An arginine projected from a strand of the target, the AbiEi antitoxin, a transcriptional regulator from a bacterial type IV toxin-antitoxin system. Two glutamates of the starting nanobody met its positive charge. All structures and binding effects here were computed, and it would take experiments to confirm them.

Target sequence: MSHLAENIMSVAQALPEGGMLSPKEFLHLGSRAEINKTLSRLAQEGKLLRVSHGAYVRPHQGRFGVRPPSTESVLQGIEASCGETVVAHGAAEANALGLTTQVPIQEVFLTSGASRTLHFGSRCVALKHGSRWQLLLGKRPAGQVIRALAWLGPEAASAALKELHSRLPEAEWEAVCGARAALPSWMAKVVSEAMAHD

Starting nanobody, numbered sequentially rather than by an antibody scheme: EVQLVESGGGLVQPGGSLRLSCAASGFTFSNYYMSWVRQAPGKGLEWIGEINPAGSTYYNPSLKSLVTISRDNSKNTLYLQMNSLRAEDTATYYCTAEGSAFSLLPSAKEYWGQGTTVTVSS

Predicted starting complex, target first:
Amino acid sequence: MSHLAENIMSVAQALPEGGMLSPKEFLHLGSRAEINKTLSRLAQEGKLLRVSHGAYVRPHQGRFGVRPPSTESVLQGIEASCGETVVAHGAAEANALGLTTQVPIQEVFLTSGASRTLHFGSRCVALKHGSRWQLLLGKRPAGQVIRALAWLGPEAASAALKELHSRLPEAEWEAVCGARAALPSWMAKVVSEAMAHD
Amino acid sequence: EVQLVESGGGLVQPGGSLRLSCAASGFTFSNYYMSWVRQAPGKGLEWIGEINPAGSTYYNPSLKSLVTISRDNSKNTLYLQMNSLRAEDTATYYCTAEGSAFSLLPSAKEYWGQGTTVTVSS
Repeated sequence: MSHLAENIMSVAQALPEGGMLSPKEFLHLGSRAEINKTLSRLAQEGKLLRVSHGAYVRPHQGRFGVRPPSTESVLQGIEASCGETVVAHGAAEANALGLTTQVPIQEVFLTSGASRTLHFGSRCVALKHGSRWQLLLGKRPAGQVIRALAWLGPEAASAALKELHSRLPEAEWEAVCGARAALPSWMAKVVSEAMAHD
Repeated sequence: EVQLVESGGGLVQPGGSLRLSCAASGFTFSNYYMSWVRQAPGKGLEWIGEINPAGSTYYNPSLKSLVTISRDNSKNTLYLQMNSLRAEDTATYYCTAEGSAFSLLPSAKEYWGQGTTVTVSS
């Protein structure tokens, strides 16, 4: 293994599962061309996984031997390395909250970054650029609710909010209500109507 | 309660074939990534491969030509087909389940069966 490859693998092994590597991290060790070639070779040898253009992850190294990282770990790696916010798509949030029995066929997430598809192991994960209001509250339950309501749409959202009201902690409810100015008008109305009661 | 129960193990001659099954219950099988892992006597665990909810597979490169993983979501069953078996394939074979990003289960990401033993007689 070359000196450059040894340094790259040393860095990779220090990362948590799903931790991301990019050529920029190694510019002190060689030219970008040399680094790109070395990363590509390491991926070809199965020592790294190329998940998208210019982005590599280490396989999970554990007591099981070598395997692909989990989706959750890769997404956490993207957030840490790229400064992106990544959250579940509204359909997945609605399913997770028990508001639908539909199970999404493809894993889709919203990101503050560019839309792209990630491939690692058997996993094909879509990142779709999300609107600021969809990302505003991040992963907290209030954010999950907002994205689920967006997916359900105006006709189903009112009933869904009534169902969720007793299940949300008050702080999360307050966060949903406080976000109204950033929401689409129809959704702000639905949230306000759910707040207005006896 | 989550249960994974492997079956189909036993004694097989070198060069032979065997199909293992893993019956799953206690979770929505069609939402889970399923995997096979094996452990030879006195050795560490070796990951064999995984299959996503839609049926797409990924294998350990060293085992890729020897194994096929499939699933039947209507029967909540995972399968491992092994061909051209050799003595070094003698191991306990485990089924594992990992929830996709659509699961809200907080701490338990991965479930394991108790295993089924395959012996390839030399």

That arginine, R123, formed salt bridges with binder E50 in CDR2 and E98 in CDR3. Binder Y33 lay against it and hydrogen-bonded to target E107, while binder E50 and N52 hydrogen-bonded to target S122. The nanobody's framework also took part, with L45, W47 and W112 gathered at the target loop carrying F64. This design was the first template, the running best on which mutations were made and judged.

Round 1 combined Y33A, E98K and S100G, and predicted affinity decreased sharply. No reliable pose emerged, so any explanation rests on the old contacts. Alanine removed the CDR1 ring that had rested on target E107 and R123, and lysine put a positive charge where a glutamate had paired with R123. Either could have been costly, whereas binder S100 had only grazed the target.

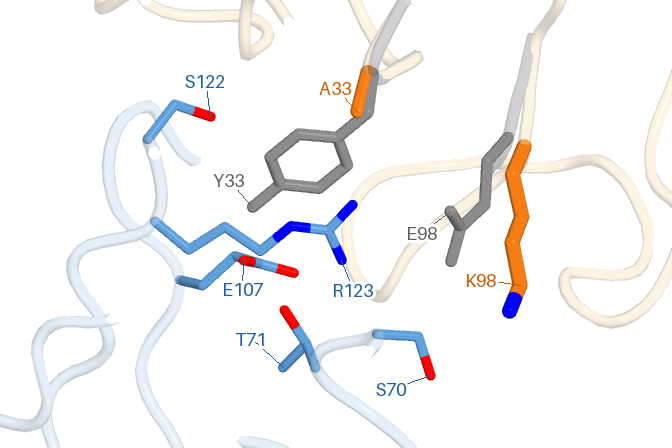
Y33A and E98K laid onto the template's pose near target E107 and R123, with old side chains gray, new ones orange and target residues blue. The close-ups each come from a single predicted structure, whose polar contacts are dashed; the text goes by what most predictions agree on, which may be fewer bonds.

In round 2, Y58D, E98A and S100F ranked far lower. Binder Y58, in CDR2, had covered target P68, G121 and S122, an uncharged surface that probably suited a flat ring better than a short carboxylate. E98A also took away a partner of target R123. The variant could not be placed with confidence, and the effects could not be separated.

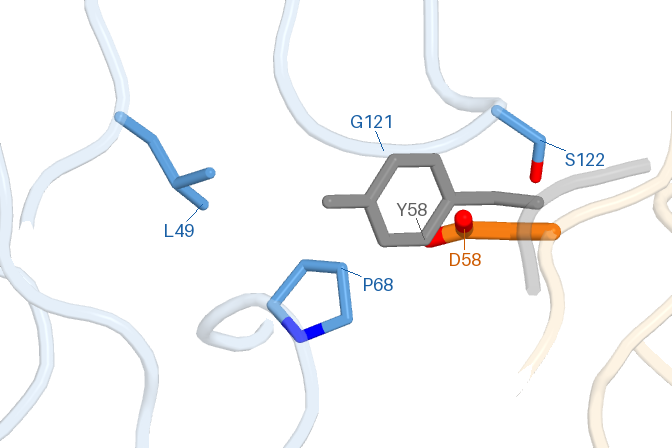
Y58D beside target P68, G121 and S122.

Round 3 brought S100N, A101Q and K109M into CDR3, leaving predicted affinity about the same. Asparagine, like serine, only brushed target E107. Glutamine lay against target E107 and F109 but lacked alanine's backbone hydrogen bond to E107, possibly an even trade. Binder position 109 made no lasting contact either way, and the template was kept.

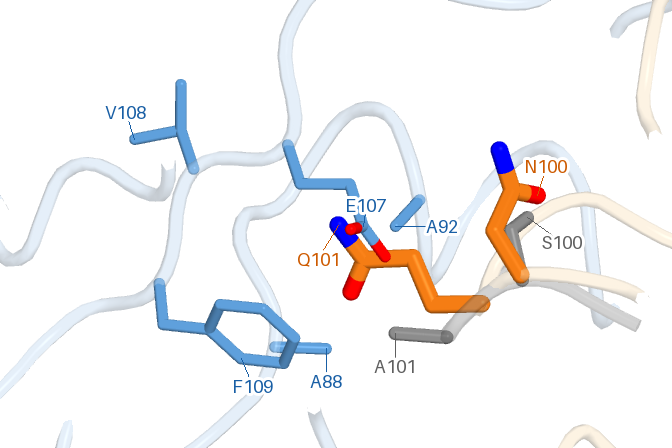
A101Q and S100N near target E107 and F109.

Y58D and E110D, in round 4, produced a large decrease in predicted affinity, with no dependable pose. Besides losing the CDR2 ring, the binder had a shorter acid in place of E110, which had touched target F64 and formed a salt bridge with R67. Aspartate kept the charge but may have lacked the reach.

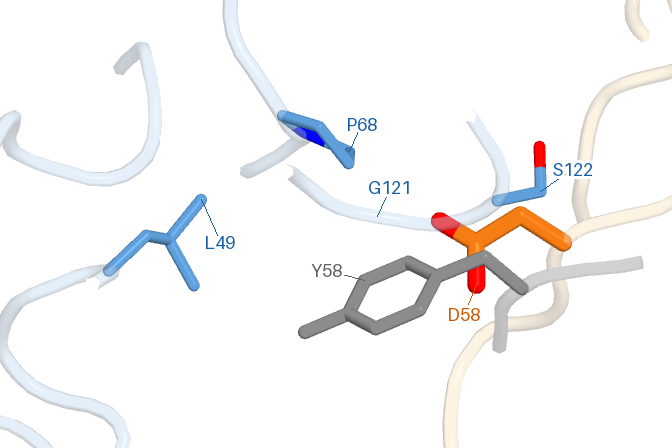
Y58D with target L49, P68, G121 and S122.

Round 5 paired Y33N with I51L and ranked far below the template. Binder I51, in CDR2, had hardly touched target S122, so suspicion fell on Y33N: asparagine can hydrogen-bond, but cannot span target E107 and R123 as tyrosine did. With no trustworthy pose, an effect of the leucine on CDR2's shape also remained possible.

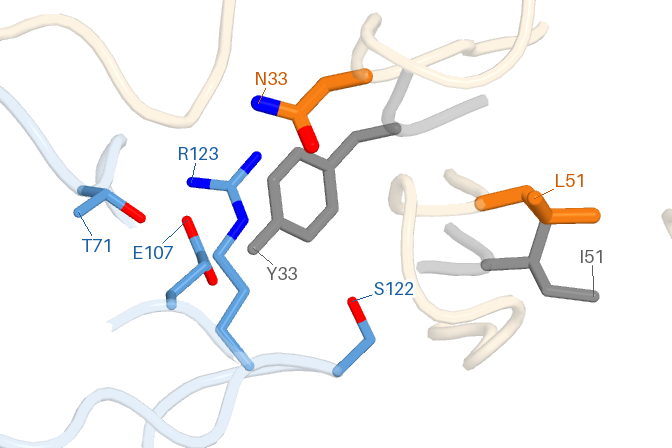
Y33N and I51L near target E107, S122 and R123.

With T57N, Y58L and A101N in round 6, predicted affinity decreased steeply, and the pose was uncertain. Binder T57 had only skimmed target S122, while binder A101 had sat against target F109, perhaps a poor neighbour for a polar amide. Leucine offered hydrophobic bulk at binder position 58, but no flat face for target P68.

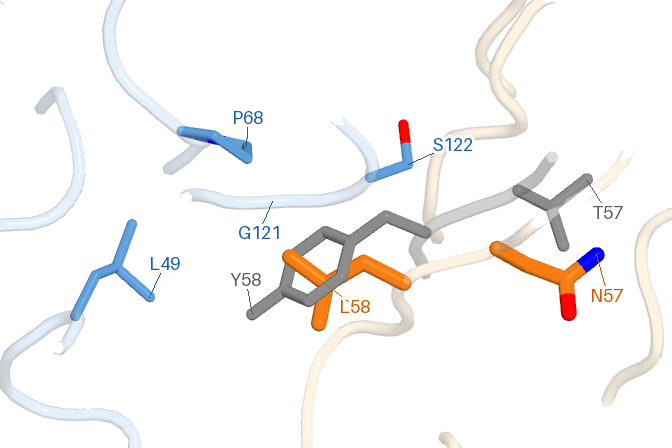
Y58L and T57N beside target P68, G121 and S122.

Round 7, N31V with Y58L, ranked far lower and gave no convincing complex. Binder N31, in CDR1, had made only glancing contact with target V103, leaving Y58L the likelier cause. Hydrophobicity alone seemed insufficient over target P68 and G121, which fits the tendency of aromatic rings to stack on proline and exposed backbone.

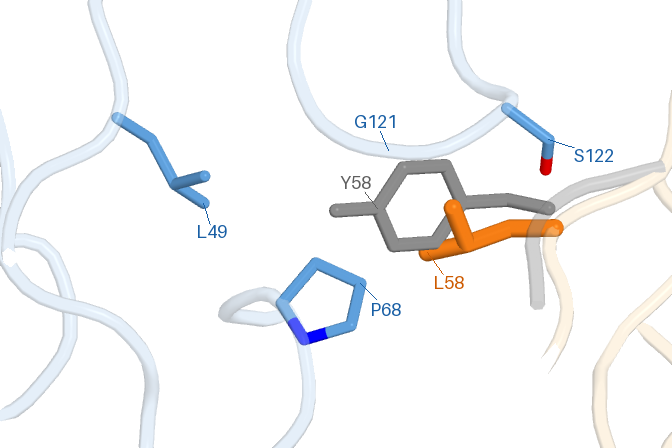
Y58L with target L49, P68, G121 and S122.

In round 8, E98D, S100G and F102I ranked level with the template and were not carried forward. The shorter acid still reached target R123, and glycine made only faint contacts. Binder F102 had touched target A92, P104 and E107, whereas isoleucine kept only E107. Binder N52 gained packing against target S122, but the contacts did not clearly explain why the ring's loss was tolerated.

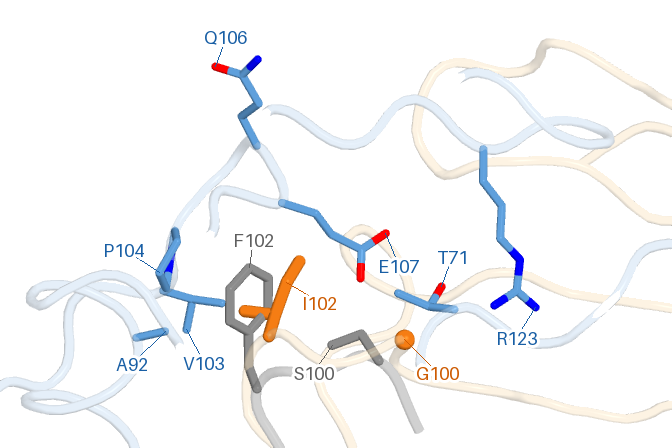
F102I and S100G near target A92, P104 and E107.

Round 9 introduced Y58N and A101T, and predicted affinity decreased greatly. No pose could be trusted. Threonine added a branch beside the backbone that had hydrogen-bonded to target E107, and asparagine removed the ring over target P68. Acidic, aliphatic and amide replacements for binder Y58 had now all fared badly, though always alongside other mutations.

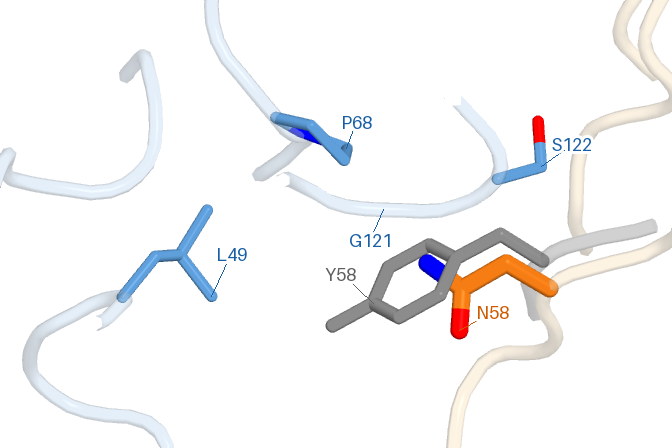
Y58N beside target P68, G121 and S122.

E98D and L104W ranked lower in round 10, without a well-defined pose. Since the aspartate had preserved its salt bridge in round 8, the tryptophan was the more plausible cause. Binder L104 had no stable target contact, so the larger side chain may have crowded the interface or reshaped CDR3.

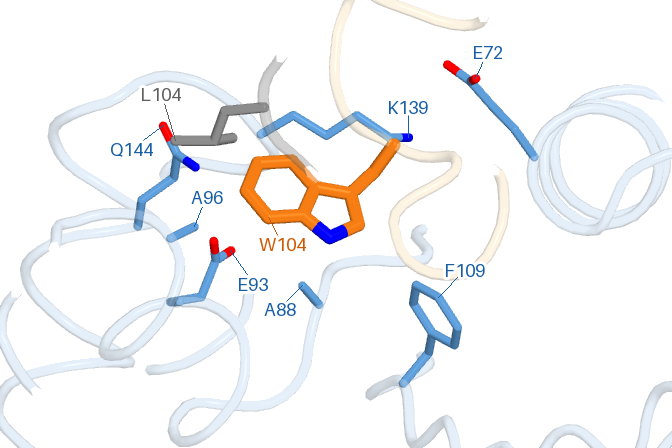
L104W laid onto the template's pose near target E72, F109 and K139.

Round 11 combined S100L and F102Y, and predicted affinity increased greatly. Where serine had scarcely reached target E107, leucine packed against both I105 and E107. Tyrosine lay on target V103 and P104 and added a hydrogen bond to the P104 backbone. Nonpolar bulk and a ring bearing a hydroxyl both plausibly suited this loop, although neither was tested alone. The pose also shifted: binder N52, A101 and L104 gained packing on target S122, T71 and L75, respectively, while binder L45 left target R63. This variant became the template.

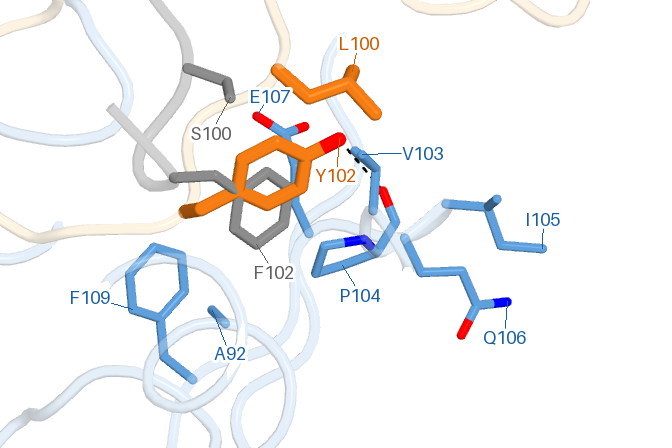
F102Y and S100L near target V103, P104, I105 and E107.

A54G and A101L, in round 12, left predicted affinity essentially unchanged. Leucine kept alanine's contact with target T71 and its backbone hydrogen bond to E107, and also reached E72 and F109. Binder L104 picked up target V87, while CDR2 position 54 made no steady contact. The extra packing brought no net gain, and the template stayed.

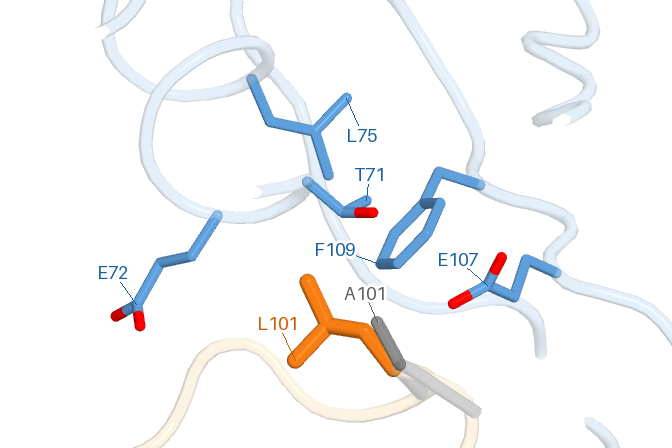
A101L among target T71, E72, E107 and F109.

Round 13 paired N31L with A101L and ranked lower. Binder L31 made new contacts with target V103 and I105, and binder L101 met target E72 and F109 but not T71. Meanwhile, binder Y102 moved to target A88 and F109, giving up V103, P104 and the backbone hydrogen bond. The CDR1 leucine may have competed with the tyrosine for the same target loop.

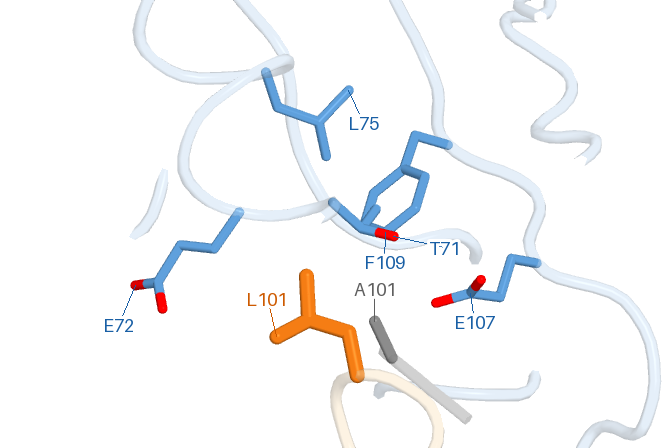
A101L with target T71, E72, L75 and F109.

S56K, A101L and P106L ranked higher in round 14, and all three entered the template. In CDR2, the long lysine packed against target S122, which serine had only brushed. Binder L101 added target E72 and F109 while retaining T71 and the hydrogen bond to E107. Binder P106 had grazed target E72, and its replacement made no steady contact. Because similar L101 contacts had brought no gain in round 12, the lysine or a CDR3 freed of its proline may have mattered.

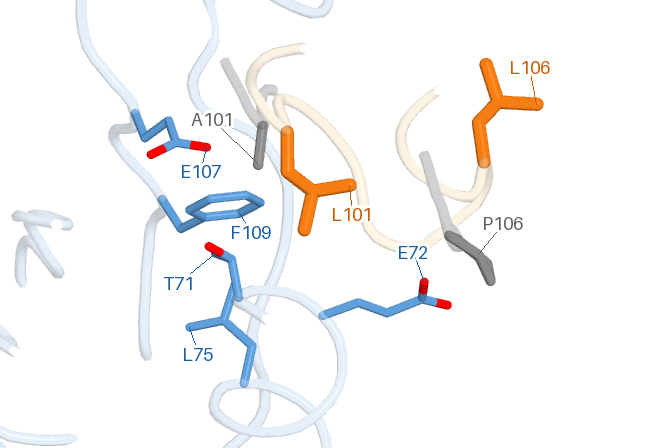
A101L and P106L near target T71, E72 and F109.

In round 15, T57V and L100T caused a large decrease in predicted affinity. Threonine still touched target E107 but no longer I105, consistent with a need for leucine's nonpolar reach. Valine, like the threonine it replaced, barely met target S122, yet binder E50 lost its packing on S122 and its hydrogen bond to that residue's backbone. Binder L101 also lost target E72. With both CDR2 and CDR3 disturbed, either mutation could have been responsible.

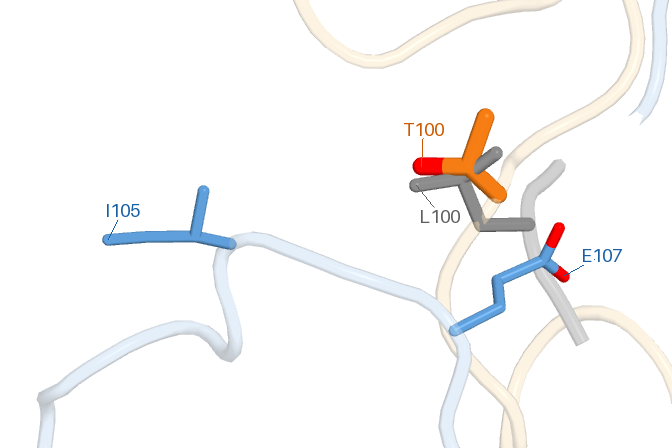
L100T beside target I105 and E107.

The best design was therefore the round 14 template, which carried S56K, S100L, A101L, F102Y and P106L. It ranked far higher than the start, with a confidently predicted interface.

Final nanobody: EVQLVESGGGLVQPGGSLRLSCAASGFTFSNYYMSWVRQAPGKGLEWIGEINPAGKTYYNPSLKSLVTISRDNSKNTLYLQMNSLRAEDTATYYCTAEGLLYSLLLSAKEYWGQGTTVTVSS

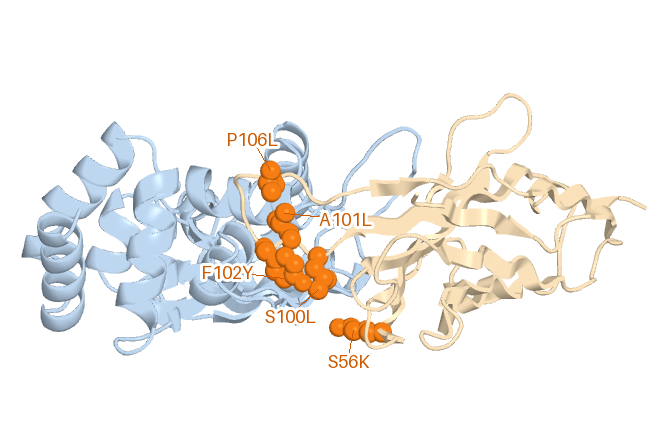
The final complex, with the target pale blue, the binder pale orange and side chains that differ from the start as orange spheres.

The predictions favored a binder that held target S122 and R123 with polar groups and flanked them with aromatic rings. On the binder, that meant E50 and an acid at 98 for the arginine, N52 for the serine's backbone, Y33 across target E107 and R123, and Y58 over target P68 and G121. Framework L45 and W47 held the target's F64 loop.

In CDR3, they favored leucine at 100 against target I105, together with tyrosine at 102 hydrogen-bonded to the backbone of target P104. Binder position 101 accommodated alanine or leucine, and binder L104 supplied nonpolar packing near target L75 and V86. The changes to avoid, all inferred from combined mutations, were removing the binder's rings at 33 or 58, neutralizing or reversing the charge at 98, returning to a small polar residue at 100, and adding bulk at 31 or 104 that might displace CDR3.